# Design review: a nanobody against a head decoration protein

The starting design is a nanobody (VHH) that sits on a mostly loop-built surface of a head decoration protein from Gammaproteobacteria, using its CDRs and part of its framework. All structures and outcomes here are computed, and none has been checked by experiment.

Target sequence: MSLKVQVPNAGHYIKMEAGSISRDKVTFSGGVFMPGEVYAVVASKAVKLDFAASSGAELAKGIAYAYVDASAADAEGVATTRLTEVNLNGLTLPDGYTAPNLASAVAELAKSHIVVRGV

Starting nanobody: QVQLQESGGGLVQPGGSLRLSCAASGFTFEYSIMSWVRQAPGEGREWVSTINSGGGATYYADSVEGRFTIARDNVKNTLYLLMDSLKSDDTAVYYCARGSGFFSISGLKYWGQGTQVTVSS

In silico complex, binder last:
Amino acid sequence: MSLKVQVPNAGHYIKMEAGSISRDKVTFSGGVFMPGEVYAVVASKAVKLDFAASSGAELAKGIAYAYVDASAADAEGVATTRLTEVNLNGLTLPDGYTAPNLASAVAELAKSHIVVRGV
Amino acid sequence: QVQLQESGGGLVQPGGSLRLSCAASGFTFEYSIMSWVRQAPGEGREWVSTINSGGGATYYADSVEGRFTIARDNVKNTLYLLMDSLKSDDTAVYYCARGSGFFSISGLKYWGQGTQVTVSS
Repeated sequence: MSLKVQVPNAGHYIKMEAGSISRDKVTFSGGVFMPGEVYAVVASKAVKLDFAASSGAELAKGIAYAYVDASAADAEGVATTRLTEVNLNGLTLPDGYTAPNLASAVAELAKSHIVVRGV
Repeated sequence: QVQLQESGGGLVQPGGSLRLSCAASGFTFEYSIMSWVRQAPGEGREWVSTINSGGGATYYADSVEGRFTIARDNVKNTLYLLMDSLKSDDTAVYYCARGSGFFSISGLKYWGQGTQVTVSS
């Protein structure tokens, strides 16, 4: 395997976390996920966040910890799923998100005690 | 109306440095993913680098990693590409674009007119 894209280090977006319980292995589907990318969950899989969806793909659920290529087939990866303080600056949200989209993502992540800070 | 204007290109020697700028207007720059793309003579367009809306996540093509730095100033609505250790292979027109271009440039919606970078051997 040769990665042709140089990506941020795993966990670069994390300010603090409850180290042994904040991350899970999750199944990613439907694309390439970058470190710090906020994802949604549909049918128990991490999928690309899409604020225009109505399938559940519009709801922010977790953050990809490291690079995962799920473009050809589902792939396992590590994600921040709870109990973590994160820098907004390091998160990737869908291009052109709106202020209401950000507020929604922050509120959804807070349900699992993922706290987004504006620095 | 979306406007992207690149500047800072020119003629440089191999090993030289350039800083490209892209002035953005007509959209909410601070919420946008931004990319640099280049096109060498006779070649297709090649993704170079992407930066997330906040600037804390940066992405590079393998061919430029370690030599190029993407940056943004959300107060000035300006995207930058700092190019060091330039090689003749870097000769191209460089475009600023809105959106993420890694793995596919088809997701890039708005493009500037480009700025020429020429690295003479």

Numbering runs sequentially along each chain and follows no antibody scheme. CDR1 lies along the target loop from Asp95 to Ala99, where Arg98 of CDR3 also forms a salt bridge with Asp95. CDR2 hydrogen-bonds to target Asn89, Leu91 and Tyr97. The binder's Tyr59, Phe102 and Phe103 gather around target Met34, while its framework meets the target's N-terminal segment.

Each variant is compared with the current lead, the best design up to that point.

## 1. G56V

Replacing Gly56 in CDR2 with valine increases predicted affinity. The backbone hydrogen bond to target Asn89 survives, and the new side chain rests against Asn89 and Gly90, probably covering surface that glycine leaves bare. Binder Tyr31 also gains packing against target Gly96. This variant becomes the current lead.

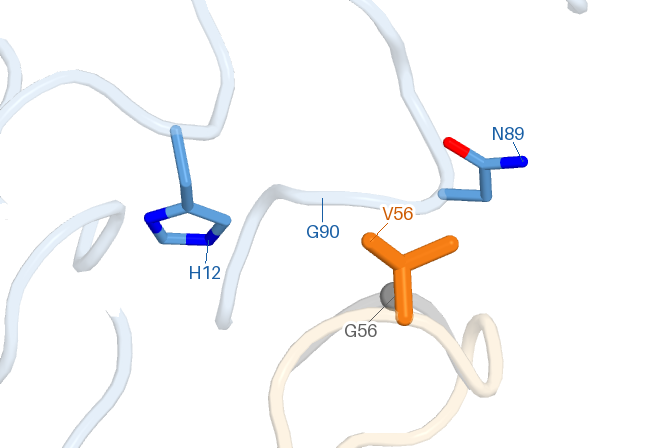
G56V beside target His12, Asn89 and Gly90, with the old residue in gray, the new one in orange and target residues in blue. Throughout, dashed lines are the polar contacts of just the one model drawn; some don't hold up in repeat predictions, and the text doesn't count them.

## 2. S53L

With leucine at CDR2 position 53, the variant scores far below the current lead. Ser53, hydrogen-bonded to target Tyr97 in the starting design, only grazes it in the lead. The variant cannot be placed reliably on the target, so crowding by the larger side chain is only a possible explanation.

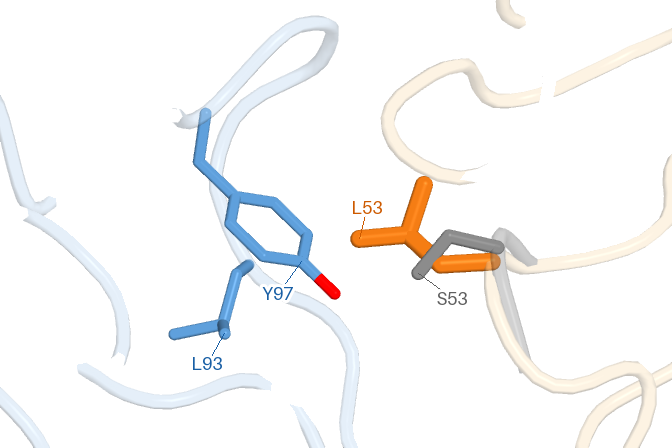
S53L laid onto the earlier design's pose, near target Leu93 and Tyr97.

## 3. Y31H

The CDR1 mutation Y31H is predicted to boost binding greatly. Tyrosine spreads over the target loop from Gly96 to Ala99. Histidine keeps the backbone hydrogen bond with Gly96 and packs only against Tyr97, but adds a hydrogen bond to that residue's backbone. The exposed loop seems to reward a well-placed polar group more than broad aromatic coverage. His31 is carried forward alongside Val56.

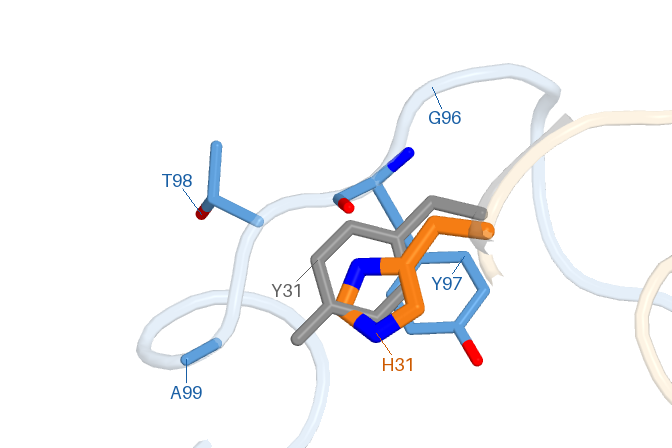
Y31H with target Gly96, Tyr97, Thr98 and Ala99.

## 4. S32Y

Predicted affinity decreases sharply when the next CDR1 residue, Ser32, becomes tyrosine. Serine hardly reaches target Asp95 and Gly96, whereas the ring presses against them. Meanwhile binder Arg98 loses its salt bridge and packing with Asp95, which suggests that the added bulk disrupts a more valuable interaction than it provides.

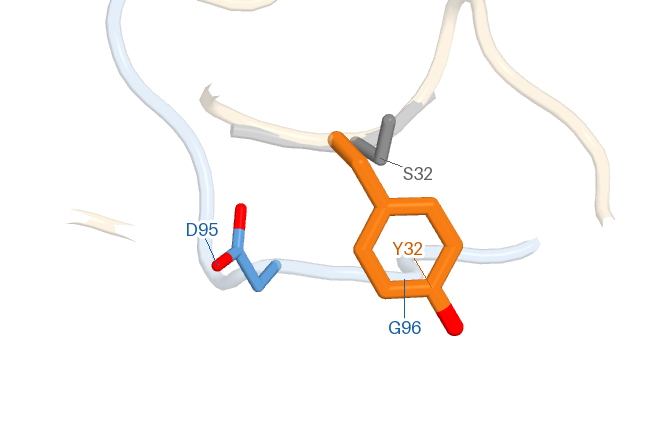
S32Y next to target Asp95 and Gly96.

## 5. I33V

Shortening Ile33 in CDR1 to valine gives a variant that is far inferior by the score. The backbone hydrogen bond to target Asp95 remains, but neither this side chain nor binder Arg98 still packs against the aspartate. Isoleucine's extra carbon apparently helps keep the site snug.

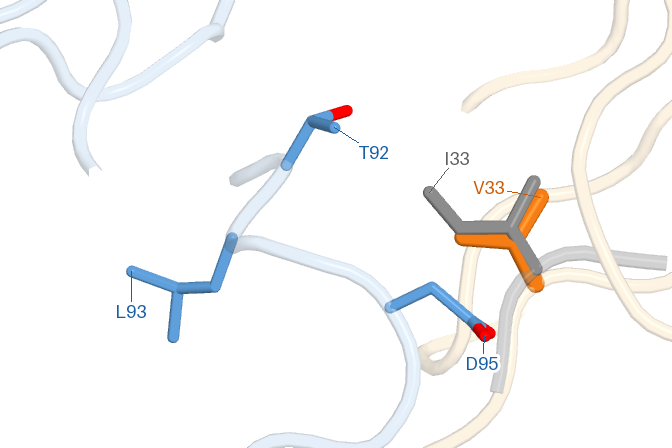
I33V with target Thr92, Leu93 and Asp95.

## 6. I33S

Serine at the same position also scores far below the current lead. Again the backbone bond persists while binder residues 33 and 98 lose their packing against target Asp95. A polar and a nonpolar replacement share this pattern, so lost reach is the likelier cause than polarity.

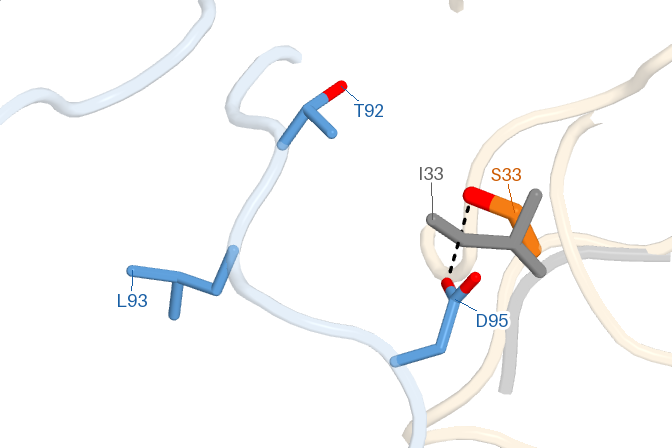
I33S with target Thr92, Leu93 and Asp95.

## 7. F102Y

Changing Phe102 in CDR3 to tyrosine leaves predicted affinity essentially unchanged. Either ring lies against target Met34, and the added hydroxyl finds no steady partner. The current lead keeps phenylalanine.

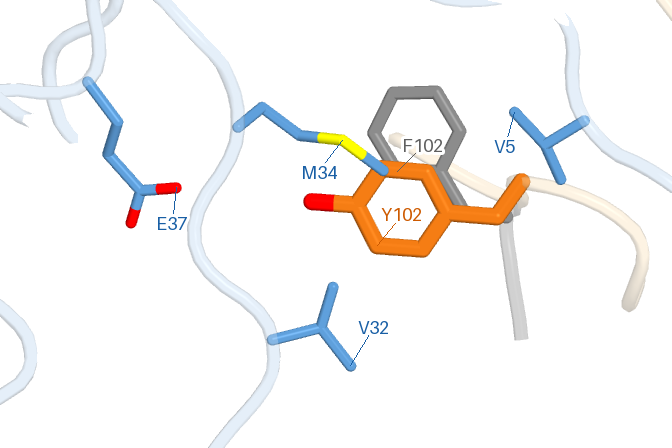
F102Y among target Val5, Val32, Met34 and Glu37.

## 8. R98L

Leucine in place of CDR3's Arg98 is predicted to diminish binding severely. Arginine both packs against target Asp95 and pairs with its charge. Leucine, shorter and neutral, makes only glancing contact, probably leaving the carboxylate in the interface without a countercharge.

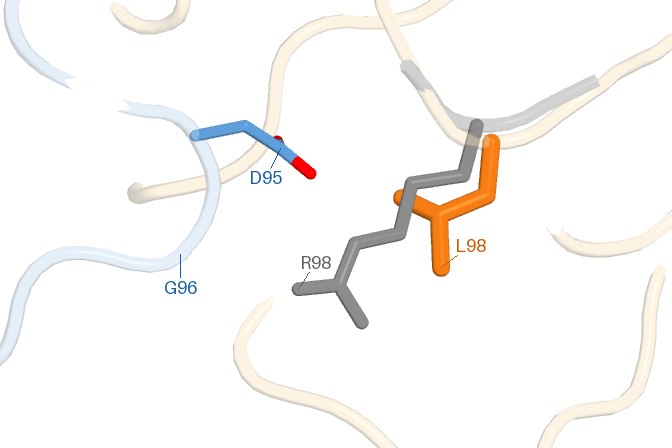
R98L near target Asp95 and Gly96.

## 9. S100E

The variant with glutamate for Ser100 in CDR3 is superior by the score. Serine has no lasting contact with the target, while glutamate reaches target Asp95, packs against it and hydrogen-bonds to its backbone. These gains seem to outweigh both the closeness of like charges and the loss of binder Phe103's contact with target Val32. Glu100 joins His31 and Val56 in the current lead.

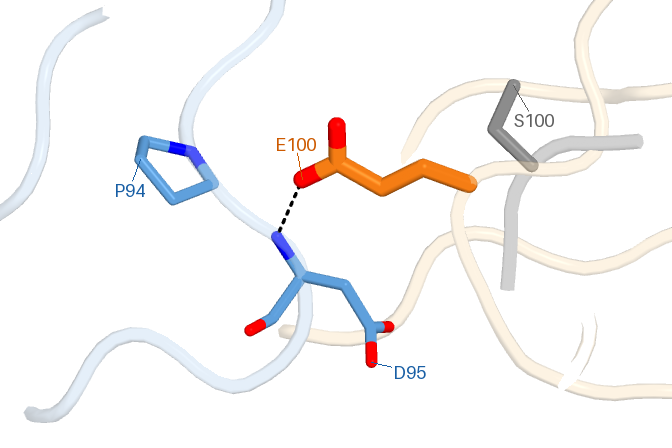
S100E beside target Pro94 and Asp95.

## 10. G54H

Predicted affinity is much lower with histidine replacing Gly54 in CDR2. Glycine only brushes target Asn89. Histidine packs against Leu88 and Asn89, and binder Phe103 regains target Val32, so the contacts do not explain the drop. The CDR2 turn may need a backbone shape that glycine adopts more easily.

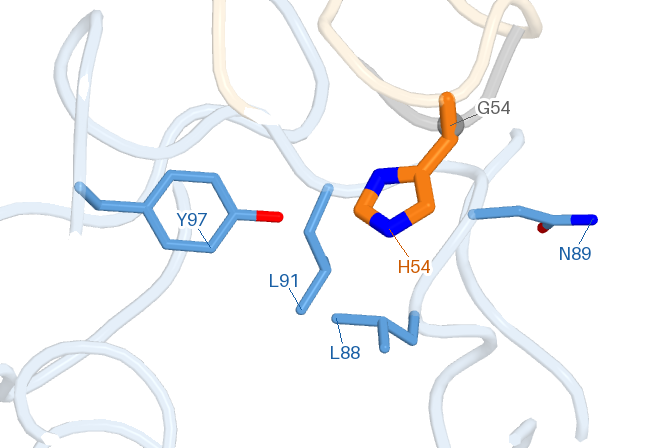
G54H with target Leu88, Asn89, Leu91 and Tyr97.

## 11. F103I

Isoleucine at CDR3 position 103 scores about level with the current lead. In the lead, Phe103 touches target Val5, Val7, Met34 and Tyr67, and isoleucine retains only Val5 and Met34. A smaller hydrophobic side chain therefore appears sufficient for this patch, though Phe103 stays.

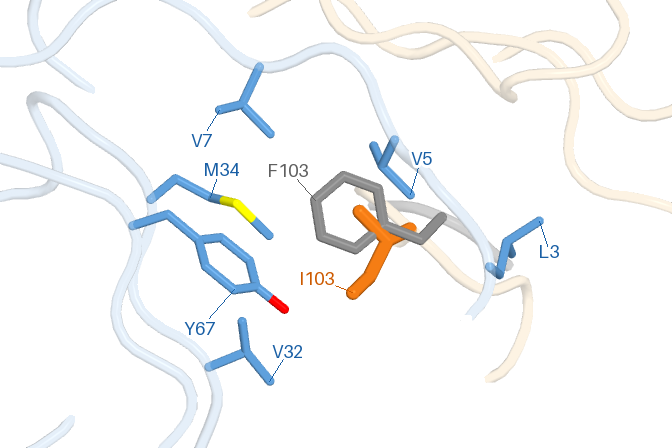
F103I among target Leu3, Val5, Val7, Val32, Met34 and Tyr67.

## 12. E100R

Reversing the charge at binder position 100 with arginine decreases predicted affinity. Glutamate's contacts with target Asp95 give way to a salt bridge with target Glu37, close to the positive charge of target Lys48. Binder Phe103 also trades target Val7 for Val32. The new ion pair, perhaps offset by repulsion, does not seem to repay the loss at Asp95.

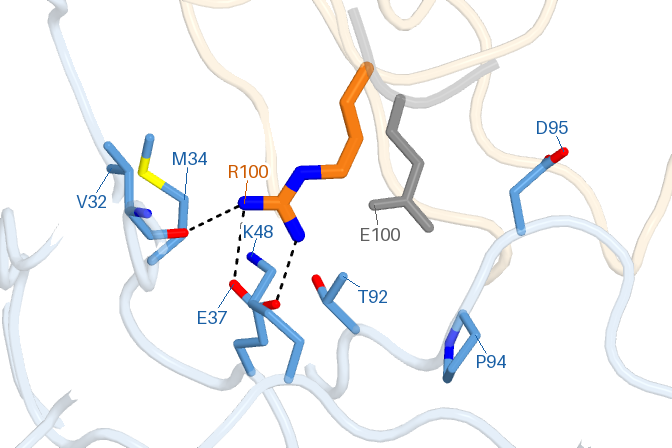
E100R with surrounding target residues, including Glu37, Lys48 and Asp95.

## 13. F102W

Enlarging binder Phe102 to tryptophan makes no appreciable difference to the score. The indole keeps the contact with target Met34 and extends to Thr92. There appears to be room for a larger ring but little reward for it, and the mutation is not kept.

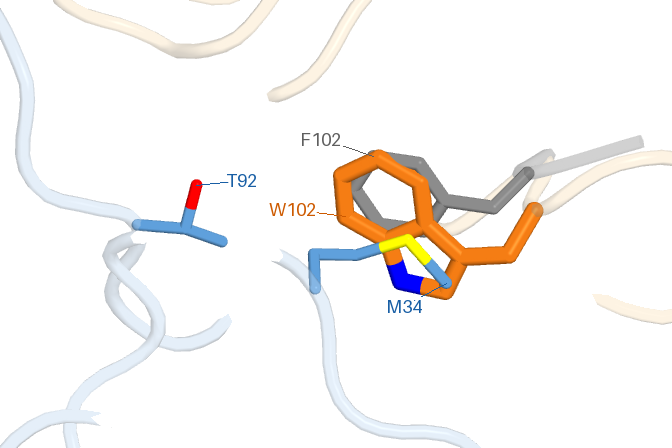
F102W beside target Met34 and Thr92.

## 14. E100L

Swapping binder Glu100 for leucine lowers predicted affinity steeply. Leucine's side chain cannot hydrogen-bond to the backbone of target Asp95 and finds no other stable contact. Binder Phe103 again shifts from target Val7 to Val32. A nonpolar group seems to have nothing to settle against here.

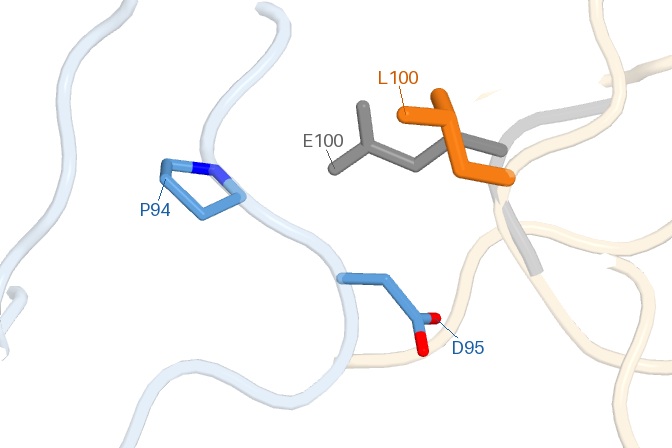
E100L near target Pro94 and Asp95.

## 15. S32L

Leucine at CDR1 position 32 is far inferior by the score. The original serine sits at the edge of contact with target Asp95 and Gly96, and the variant yields no trustworthy binding geometry to compare with it. Together with S32Y, this suggests that the position has little room for bulk.

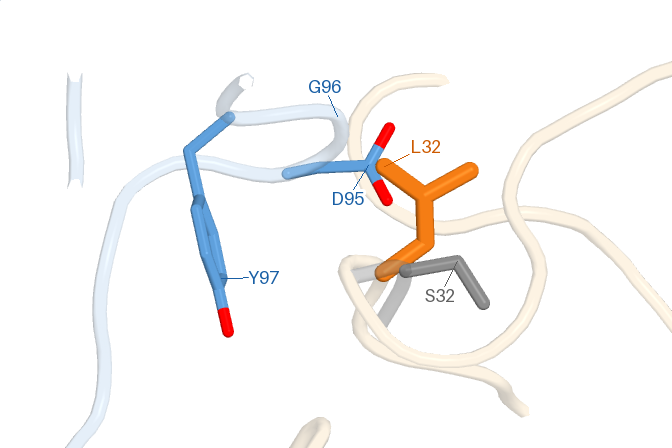
S32L laid onto the earlier design's pose, near target Asp95, Gly96 and Tyr97.

## 16. F102Q

With glutamine in place of binder Phe102, the variant scores below the current lead. Packing against target Met34 dwindles to a faint touch. Since phenylalanine, tyrosine and tryptophan perform alike, the useful feature is probably an aromatic face against the methionine.

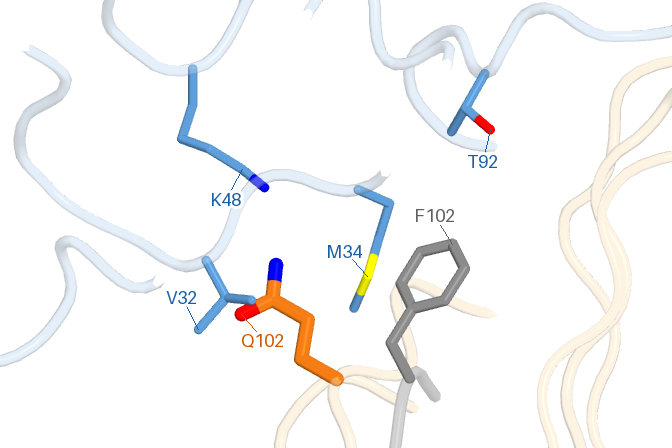
F102Q with target Val32, Met34, Lys48 and Thr92.

## 17. E100I

Isoleucine at binder position 100 is predicted to diminish binding greatly. Like leucine, it gives up glutamate's hold on target Asp95 without replacing it. Binder Phe103 also comes away from target Val5, Val7 and Tyr67, hinting that the branched side chain disturbs CDR3 more widely.

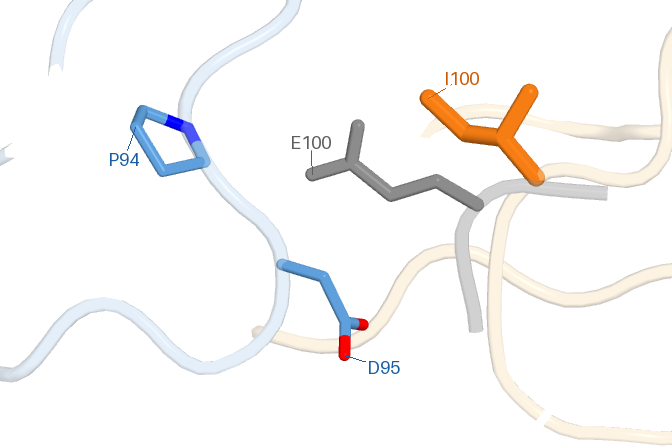
E100I near target Pro94 and Asp95.

## 18. F103R

Predicted affinity is far lower when binder Phe103 becomes arginine. The ring's contacts with target Val5, Val7, Met34 and Tyr67 are replaced by packing against Val32 alone, and binder Glu100 loses its contacts with target Asp95. A charge probably suits this hydrophobic patch poorly, with effects that spread along CDR3.

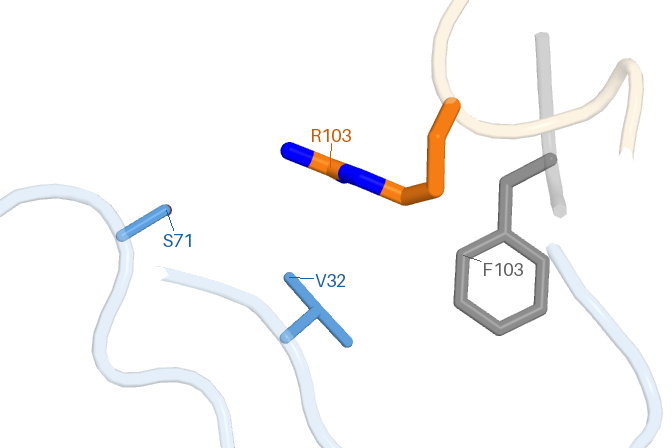
F103R with the old binder laid onto the new pose, near target Val32 and Ser71.

## The resulting design

The best design combines Y31H, G56V and S100E. It scores far above the starting nanobody, and its interface is predicted with confidence.

Final nanobody: QVQLQESGGGLVQPGGSLRLSCAASGFTFEHSIMSWVRQAPGEGREWVSTINSGGVATYYADSVEGRFTIARDNVKNTLYLLMDSLKSDDTAVYYCARGEGFFSISGLKYWGQGTQVTVSS

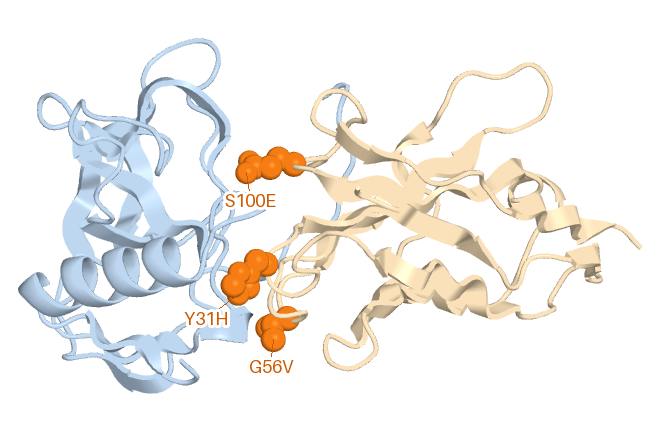
The whole final complex, with the target in pale blue, the binder in pale orange and side chains that differ from the start as orange spheres.

## What this target wants from a binder

The predictions favor a close fit around target Asp95 and its loop. On the binder, that means isoleucine's reach at 33, arginine's salt bridge at 98, and side chains that hydrogen-bond to the target backbone, namely histidine at 31 and glutamate at 100. Valine at 56 adds compact packing against target Asn89 and Gly90.

Around target Met34, they favor hydrophobic side chains with more freedom of shape: an aromatic ring at binder position 102, and phenylalanine or isoleucine at 103. The binder's Trp47, Tyr59, Tyr60, Asp62 and Glu65 hold the target's N-terminal segment, and its Asn52 bonds to the backbone of target Asn89 and Leu91. No variant tests these positions, so their preferences remain unknown.

The predictions disfavor bulky replacements for binder Ser32, Ser53 and Gly54, shorter side chains at 33, and leucine at 98. They also argue against leucine, isoleucine or arginine at 100, glutamine at 102 and arginine at 103. Above all, they favor keeping the interactions at target Asp95 intact over adding contact at their expense.